# Fitting a helical minibinder to a DUF5666 domain

The target was a DUF5666 domain-containing protein from Pseudomonadota, and the sequence used may represent just one domain of it.

Target sequence: MRRTGTVAAIAPEQGLAAIATIDRGFTIIELTSDWALTPGDSIAWEEGDALGFETYENLSKGTRDEVFVQEHDVDEGTMRIRLMP

The starting design was a minibinder of 93 residues: SFSPPLRPLADEMSGVAKQIYGLLKEGRLADELVEEVKELKEEVAKIDSAPAKVVVAFAEKLIRAHDRYVAEPTPENYRRAVNAALHLREVTQ

Backbone model:
């Protein structure tokens, strides 16, 4: 199932990003390359609940790359903890 | 929380991840221990639970990070392998 979200936060030293989804949840990804993300970018992926290595699309930039998906549907408090150094 | 079938596998996985971390910090490769991670991952994959799926995902990350480091031993690939070992230990506690 295809899902979309918006980049809400980036932790560049940890190589992590949080993507806000419409259900007020967050998807936590690890960046495995120099793939460019900016807060506010629209992101899409095809395997909505899959964890691990997945291809994500940056709709705002027209790019795609492989990421490591750590978690889906965490709340904001958990997201903030995950992104802490 | 770990179900009873998952707990002993997660404990073994955590121990192997700790040993891999130690070898990497000594500048050594951990090919045999990574094979143990692959075997444990297959056993964990038989368990139908959200925590088991997390363990499988992070085991896969360590396997790939170590393979990448073996193929291309750069400082970045070293860092990713070390971090993957630490992350697998964290999710198996």
């Amino acid at each position: 199932m295809r899902r979309t979200g918006t980049v809400a936060a980036i932790a560049p030293e940890q190589g992590l990003a949080a993507i806000a989804t419409i259900d007020r949840g967050f998807t936590i990804i690890e960046l495995t390359s120099d793939w460019a993300l900016t807060p506010g970018d629209s992101i899409a992926w095809e395997e909505g609940d899959a964890l691990g290595f997945e291809t994500y699309e940056n709709l705002s930039k027209g790019t795609r790359d492989e990421v490591f998906v750590q978690e889906h549907d965490v709340d904001e408090g958990t997201m903030r903890i995950r992104l802490m150094p | 929380s770990f179900s009873p079938p998952l707990r002993p596998l997660a404990d073994e996985m955590s121990g192997v991840a700790k040993q891999i971390y130690g070898l990497l910090k000594e500048g050594r490769l951990a090919d045999e221990l990574v094979e143990e991670v692959k075997e444990l991952k297959e056993e964990v994959a038989k368990i139908d639970s959200a925590p088991a799926k997390v363990v499988v995902a992070f085991a896969e990350k360590l396997i790939r990070a170590h393979d990448r480091y073996v193929a291309e031993p750069t400082p970045e690939n070293y860092r990713r392998a070390v971090n993957a070992a630490l992350h697998l230990r964290e999710v198996t506690q």

The site on the target combined strand residues, including E30, F53, F68 and Q70, with loop residues such as L31, T32, L51 and G52. It offered aromatic rings and a leucine for hydrophobic packing, alongside acidic and polar groups. The binder faced it mainly with helix 3, joined by R80 from helix 4.

The structures and binding effects described here may be plausible, but all were computed and none measured. Each round applied one or more mutations to the baseline, meaning the best design up to that point.

## Helix 4 and the target's L31–T32 loop

Round 1 introduced R80F in helix 4, and the variant ranked about level with the starting design. The arginine had hydrogen bonded to the backbone of target L31 and rested against T32. Phenylalanine kept the T32 contact but had no side-chain donor for the hydrogen bond. That loss carried no evident cost here, and the baseline stayed unchanged.

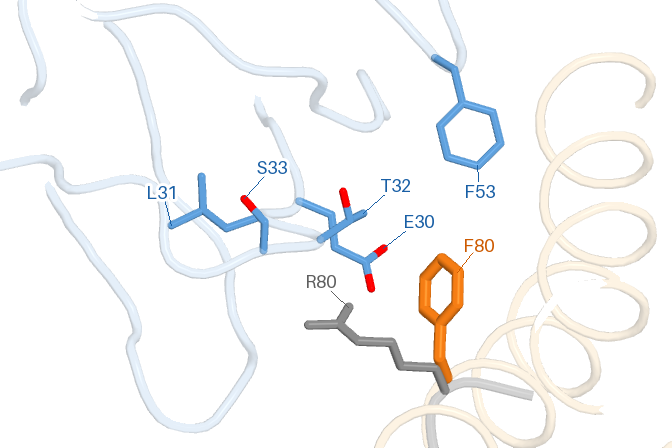
R80F is shown near target E30, L31, T32, S33 and F53, with the old side chain in gray, the new one in orange and the target's residues in blue. Throughout, dashed lines are the polar contacts of just the one model drawn; the discussion ignores those that don't recur across predictions.

## Helix 3 across the aromatic patch

In round 2, the helix 3 pair A57M/K61Y scored far below the baseline. Binder A57 had nestled against target L51 and F68, while K61 had formed a salt bridge with target E30 and lain across F53 and F68. The variant could not be placed reliably on the target. Crowding at 57 and loss of charge at 61 were both plausible causes, but the pair did not separate them.

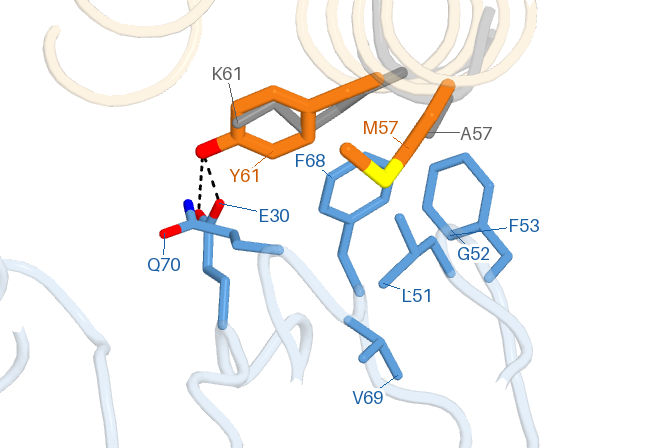
A57M/K61Y is shown with nearby target residues, including E30, L51, F53 and F68.

E60K/A65W, in round 3, was predicted to strengthen binding. Binder position 60 only grazed target F53, whether as glutamate or lysine. Farther along helix 3, A65 had made no lasting contact, whereas tryptophan reached target T32 and F53. Extra surface buried by the large indole ring was the likelier explanation, although this round alone could not assign credit. Both mutations entered the baseline.

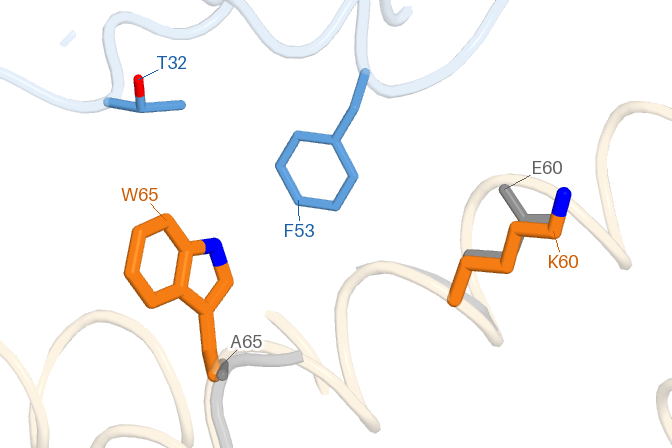
E60K/A65W is shown beside target T32 and F53.

Round 4 combined V54W/W65H and ranked far lower. Binder V54, also in helix 3, had touched target L51, and W65 had covered target T32 and F53. No dependable bound arrangement emerged for the variant. Tryptophan may have been too bulky at 54, or histidine too small and polar at 65, or both.

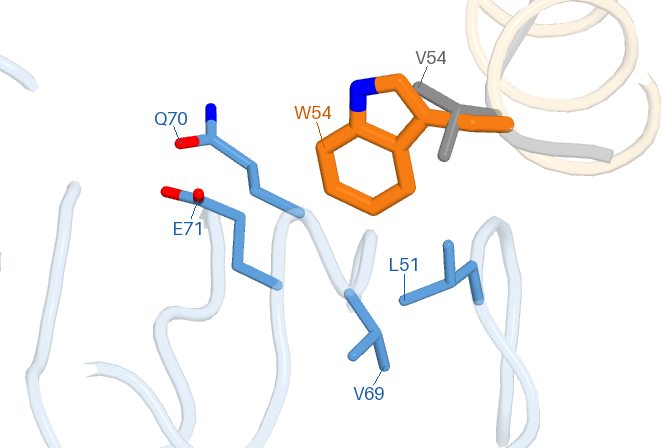
V54W is laid onto the earlier design's pose, near target L51, V69, Q70 and E71.

With F58A/R64K, round 5 scored far below the baseline. The binder's F58 had leaned on target F68 and Q70, while R64 had lain against target F53 and paired with E66. The variant's position on the target was uncertain. Removing an aromatic ring was chemically more drastic than exchanging positive side chains, but neither helix 3 mutation was tested alone.

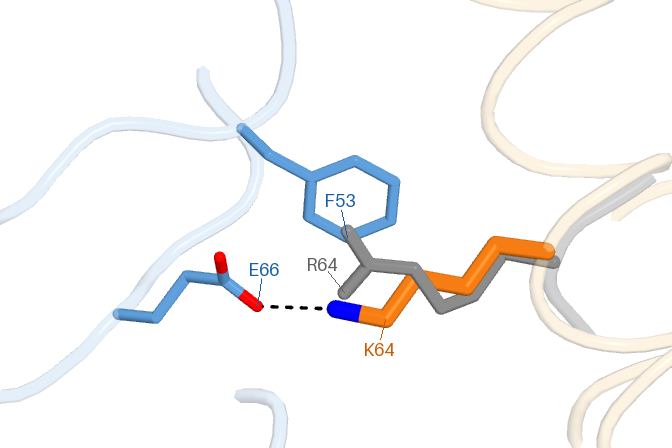
R64K is shown next to target F53 and E66.

## The middle of helix 3, opposite target E30 and F53

Round 6 made the single mutation K61R, which ranked higher and was carried forward. Arginine preserved the salt bridge to target E30 and the packing against F68, but gave up lysine's contact with F53. Elsewhere, binder W65 gained a hydrogen bond and packing with target E30, while binder A57 lost its packing against target L51. The longer side chain and its broad guanidinium group may have let R61 and W65 engage the same carboxylate together.

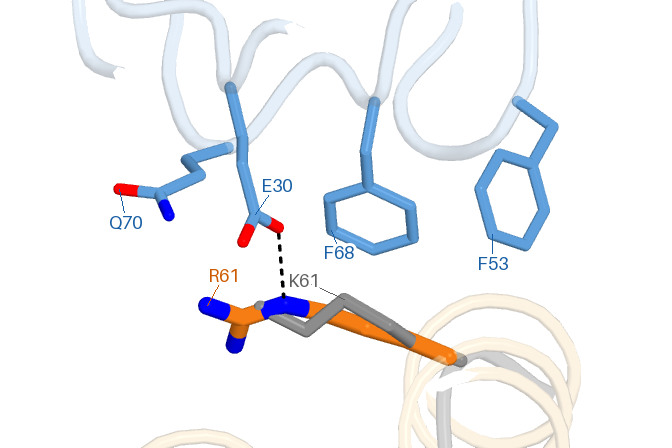
K61R is shown among target E30, F53, F68 and Q70.

K60E restored the original glutamate in round 7 and left predicted binding essentially unchanged. Binder K60 by now rested on target F53, which glutamate merely brushed, and binder V54 lost its contact with target L51. Such indifference to a charge reversal suggested that A65W had supplied the gain in round 3. The baseline kept K60.

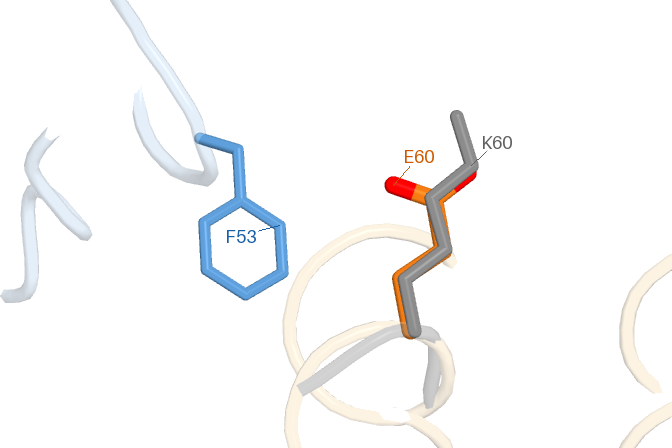
K60E is shown beside target F53.

Round 8 tried R61P, a mutation expected to hurt binding greatly. Proline still sat against target F53 and F68, but the salt bridge to E30 disappeared, as did binder W65's hydrogen bond and packing with that residue. Proline also lacks the backbone NH that a helix normally uses, so distortion of helix 3 may have compounded those losses.

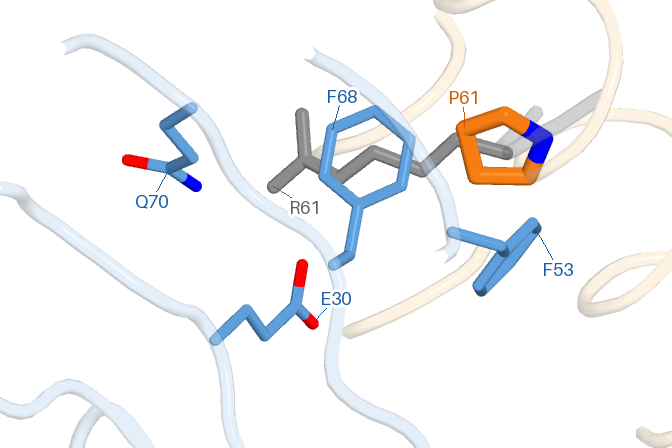
R61P is shown with target E30, F53, F68 and Q70.

## A binder loop and the interface rim

S49T, in round 9, scored about the same as the baseline. This position lay in a binder loop, where neither serine nor threonine made sustained contact with the target. An added methyl group away from the interface presumably had little to act on, and S49 stayed.

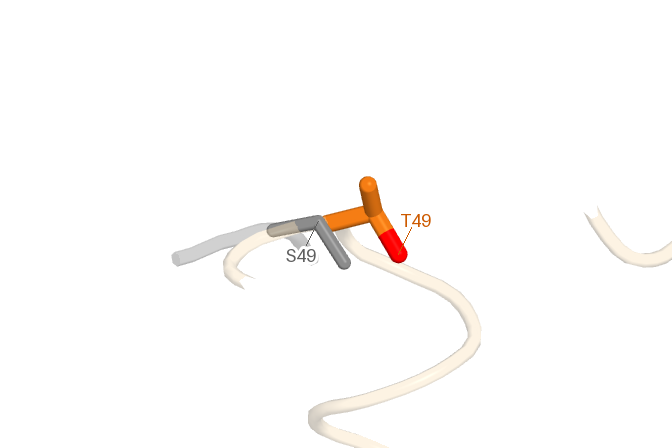
S49T is shown with no target residue close enough to be drawn.

In round 10, R68H in the binder's helix 3 was expected neither to help nor to hurt. Arginine had reached the backbone of target T32 with a hydrogen bond, whereas the shorter histidine made no consistent contact. The bond apparently added little, perhaps because water could satisfy the same groups. R68 was retained.

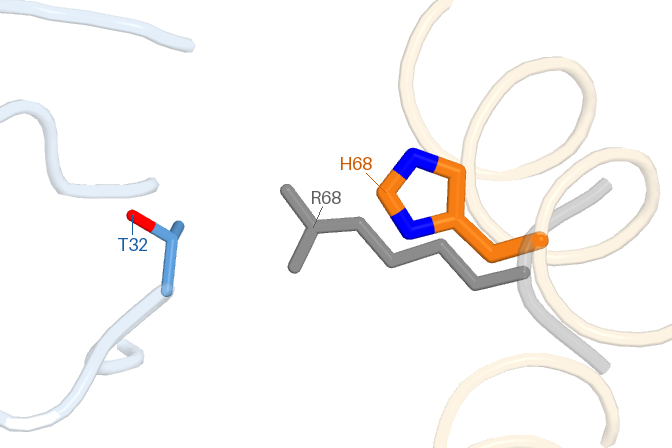
The binder's R68H is shown near target T32.

## The helix 3 face over target F68

Round 11 tested R61V, and the prediction was for much weaker binding. Arginine had bridged to target E30 and packed against F68, while the valine variant had no trustworthy placement. Short, uncharged and branched near the backbone, valine could offer neither the reach nor the charge. Together with the lysine and proline variants, this pointed to a need for a long, positive side chain at 61.

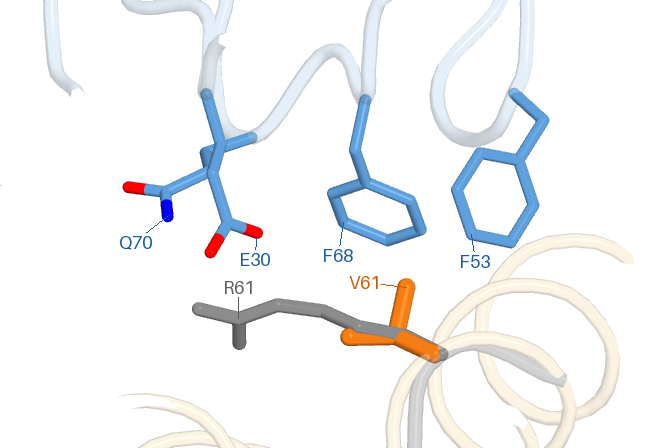
R61V is laid onto the earlier design's pose, near target E30, F53, F68 and Q70.

The mutation in round 12 was A57S, which ranked far lower. Alanine and serine both made only glancing contact with target L51, G52 and F68, so the contacts did not explain the drop. A hydroxyl group may have been costly in this largely nonpolar spot, and serine generally favors helices less than alanine does.

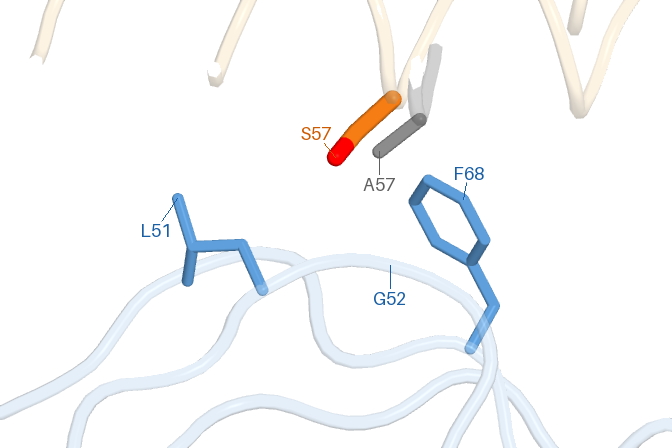
A57S is shown facing target L51, G52 and F68.

F58W/W65S was predicted to weaken binding sharply in round 13. Tryptophan at 58 met target F68 and Q70, just as phenylalanine had. Serine at 65, however, lost the hydrogen bond to target E30 and the packing against E30 and T32. Packing against target L51 also shifted from binder V54 to A57. Removal of the W65 ring was the most visible loss, though extra bulk at 58 could have contributed.

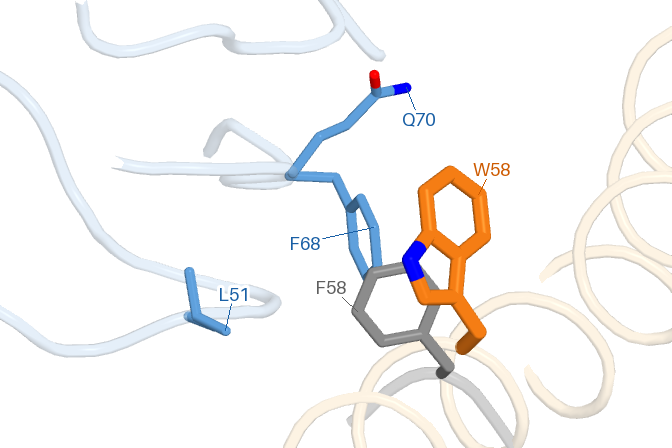
F58W is shown with target L51, F68 and Q70.

Round 14 brought A57V, which scored far below the baseline. Valine pressed against target L51 and F68, which alanine had only skimmed, while binder V54 lost its contact with target L51. Closer contact at 57 therefore did not mean a better fit. The branched side chain may have pushed the helix away or strained it, and the serine and valine results together suggested a position suited to something small, nonpolar and helix-friendly.

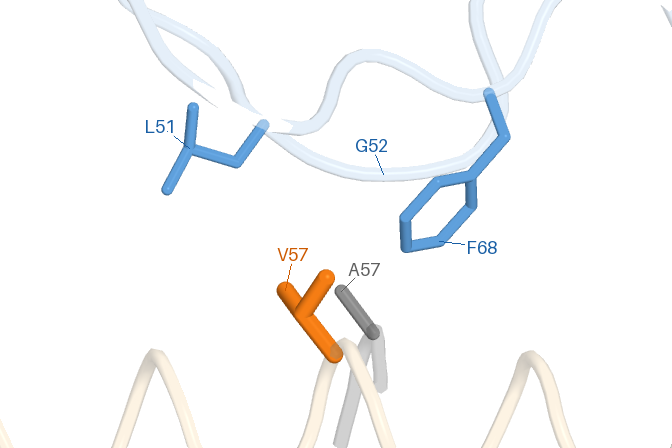
A57V is shown facing target L51, G52 and F68.

## Around target F53 and the E30–T32 stretch

In round 15, K60F ranked lower than the baseline. Both lysine and phenylalanine lay against target F53, so the contacts offered no clear reason. One possibility was that this flank of helix 3 remained partly exposed to water, where lysine or glutamate would be more comfortable than an aromatic ring.

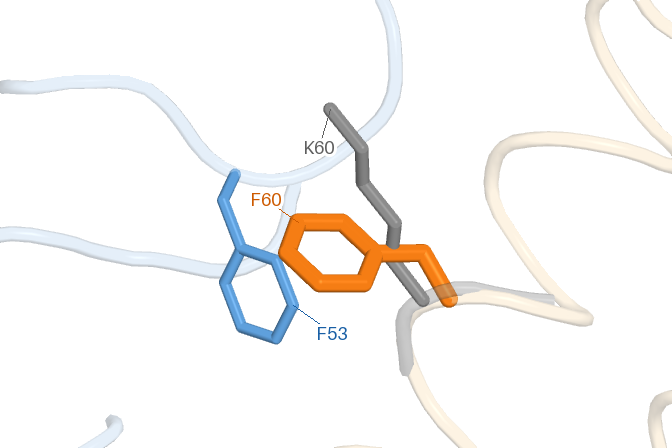
K60F is shown next to target F53.

Round 16 placed R64F one helical turn away, and it scored above the baseline. Arginine had contacted target F53 and formed a salt bridge with E66. Phenylalanine gave up that bridge, kept F53 and added packing against target T32, while binder V54 lost touch with target L51. Burying a ring here was apparently worth more than the ion pair. F64 joined the baseline.

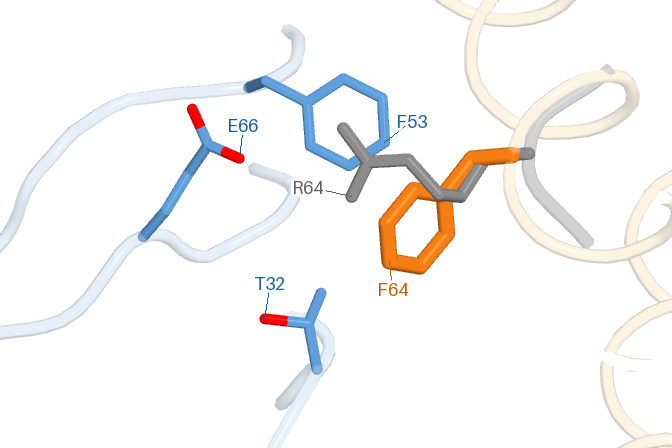
R64F is shown with target T32, F53 and E66.

R80H, in round 17, was expected to hurt binding. In this baseline, R80 reached from helix 4 to pack against target E30, form a salt bridge with it and hydrogen bond to the L31 backbone. Histidine, shorter and mostly neutral, managed only a hydrogen bond to E30. R80 had not engaged E30 in the starting design, which may explain why phenylalanine was tolerated in round 1.

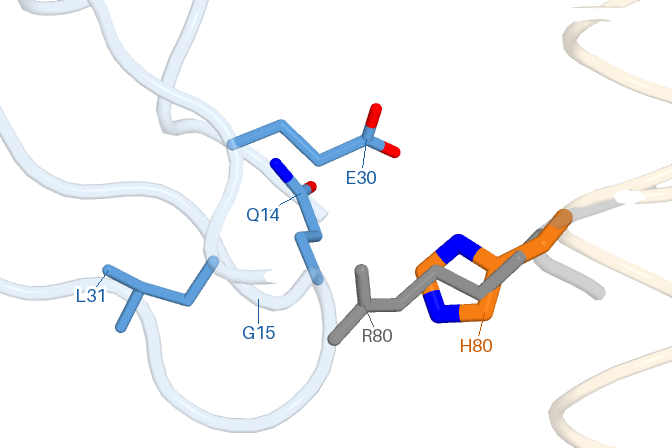
R80H is shown near target Q14, G15, E30 and L31.

Round 18 repeated K60E, now alongside F64, and the ranking hardly moved. Both side chains rested on target F53, probably through their methylene groups. The sign of the charge again seemed unimportant, and K60 remained.

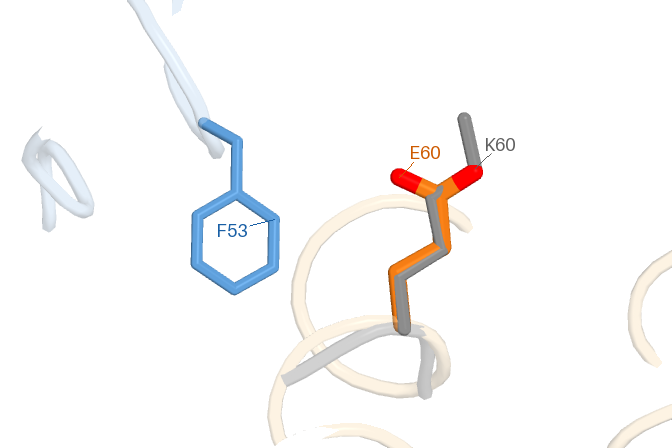
K60E is shown with target F53.

## The interface as a whole

The best design was the one from round 16. It carried E60K/K61R/R64F/A65W, ranked far higher than the start and had a confidently modelled interface.

Final sequence: SFSPPLRPLADEMSGVAKQIYGLLKEGRLADELVEEVKELKEEVAKIDSAPAKVVVAFAKRLIFWHDRYVAEPTPENYRRAVNAALHLREVTQ

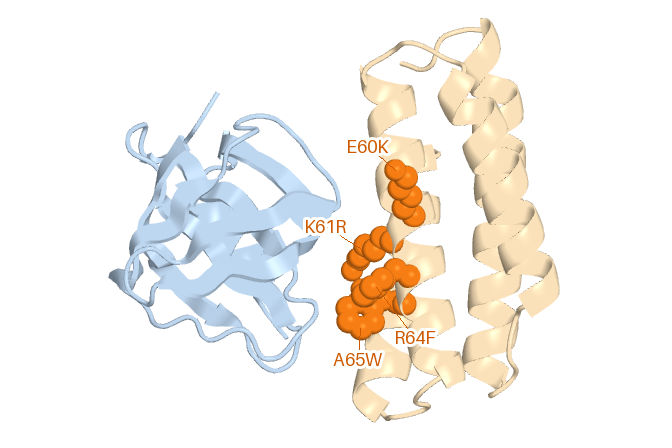
The whole final complex is shown with the target in pale blue, the binder in pale orange and the side chains that differ from the start as orange spheres.

The predictions favored a binder that surrounded target E30 with positive charge and hydrogen bond donors while covering the neighboring aromatic surface. Arginine was the best residue tried at binder position 61, ahead of lysine and far ahead of valine or proline. Binder W65 and R80 completed the group around E30. Phenylalanine at 64 suited target T32 and F53, while binder A57 and F58 met target F68. The case for F58 was less direct, since it was only ever changed in pairs.

There was more freedom at the margins, where binder position 60 accepted either charge, 68 accepted histidine and 49 accepted threonine. The predictions argued against a larger or polar residue at 57, an uncharged or helix-breaking one at 61, phenylalanine at 60 and histidine at 80. Paired mutations also cast doubt on shrinking W65 or enlarging V54. The favored arrangement kept alanine at 57, aromatic rings at 58, 64 and 65, and arginines reaching target E30 from 61 and 80.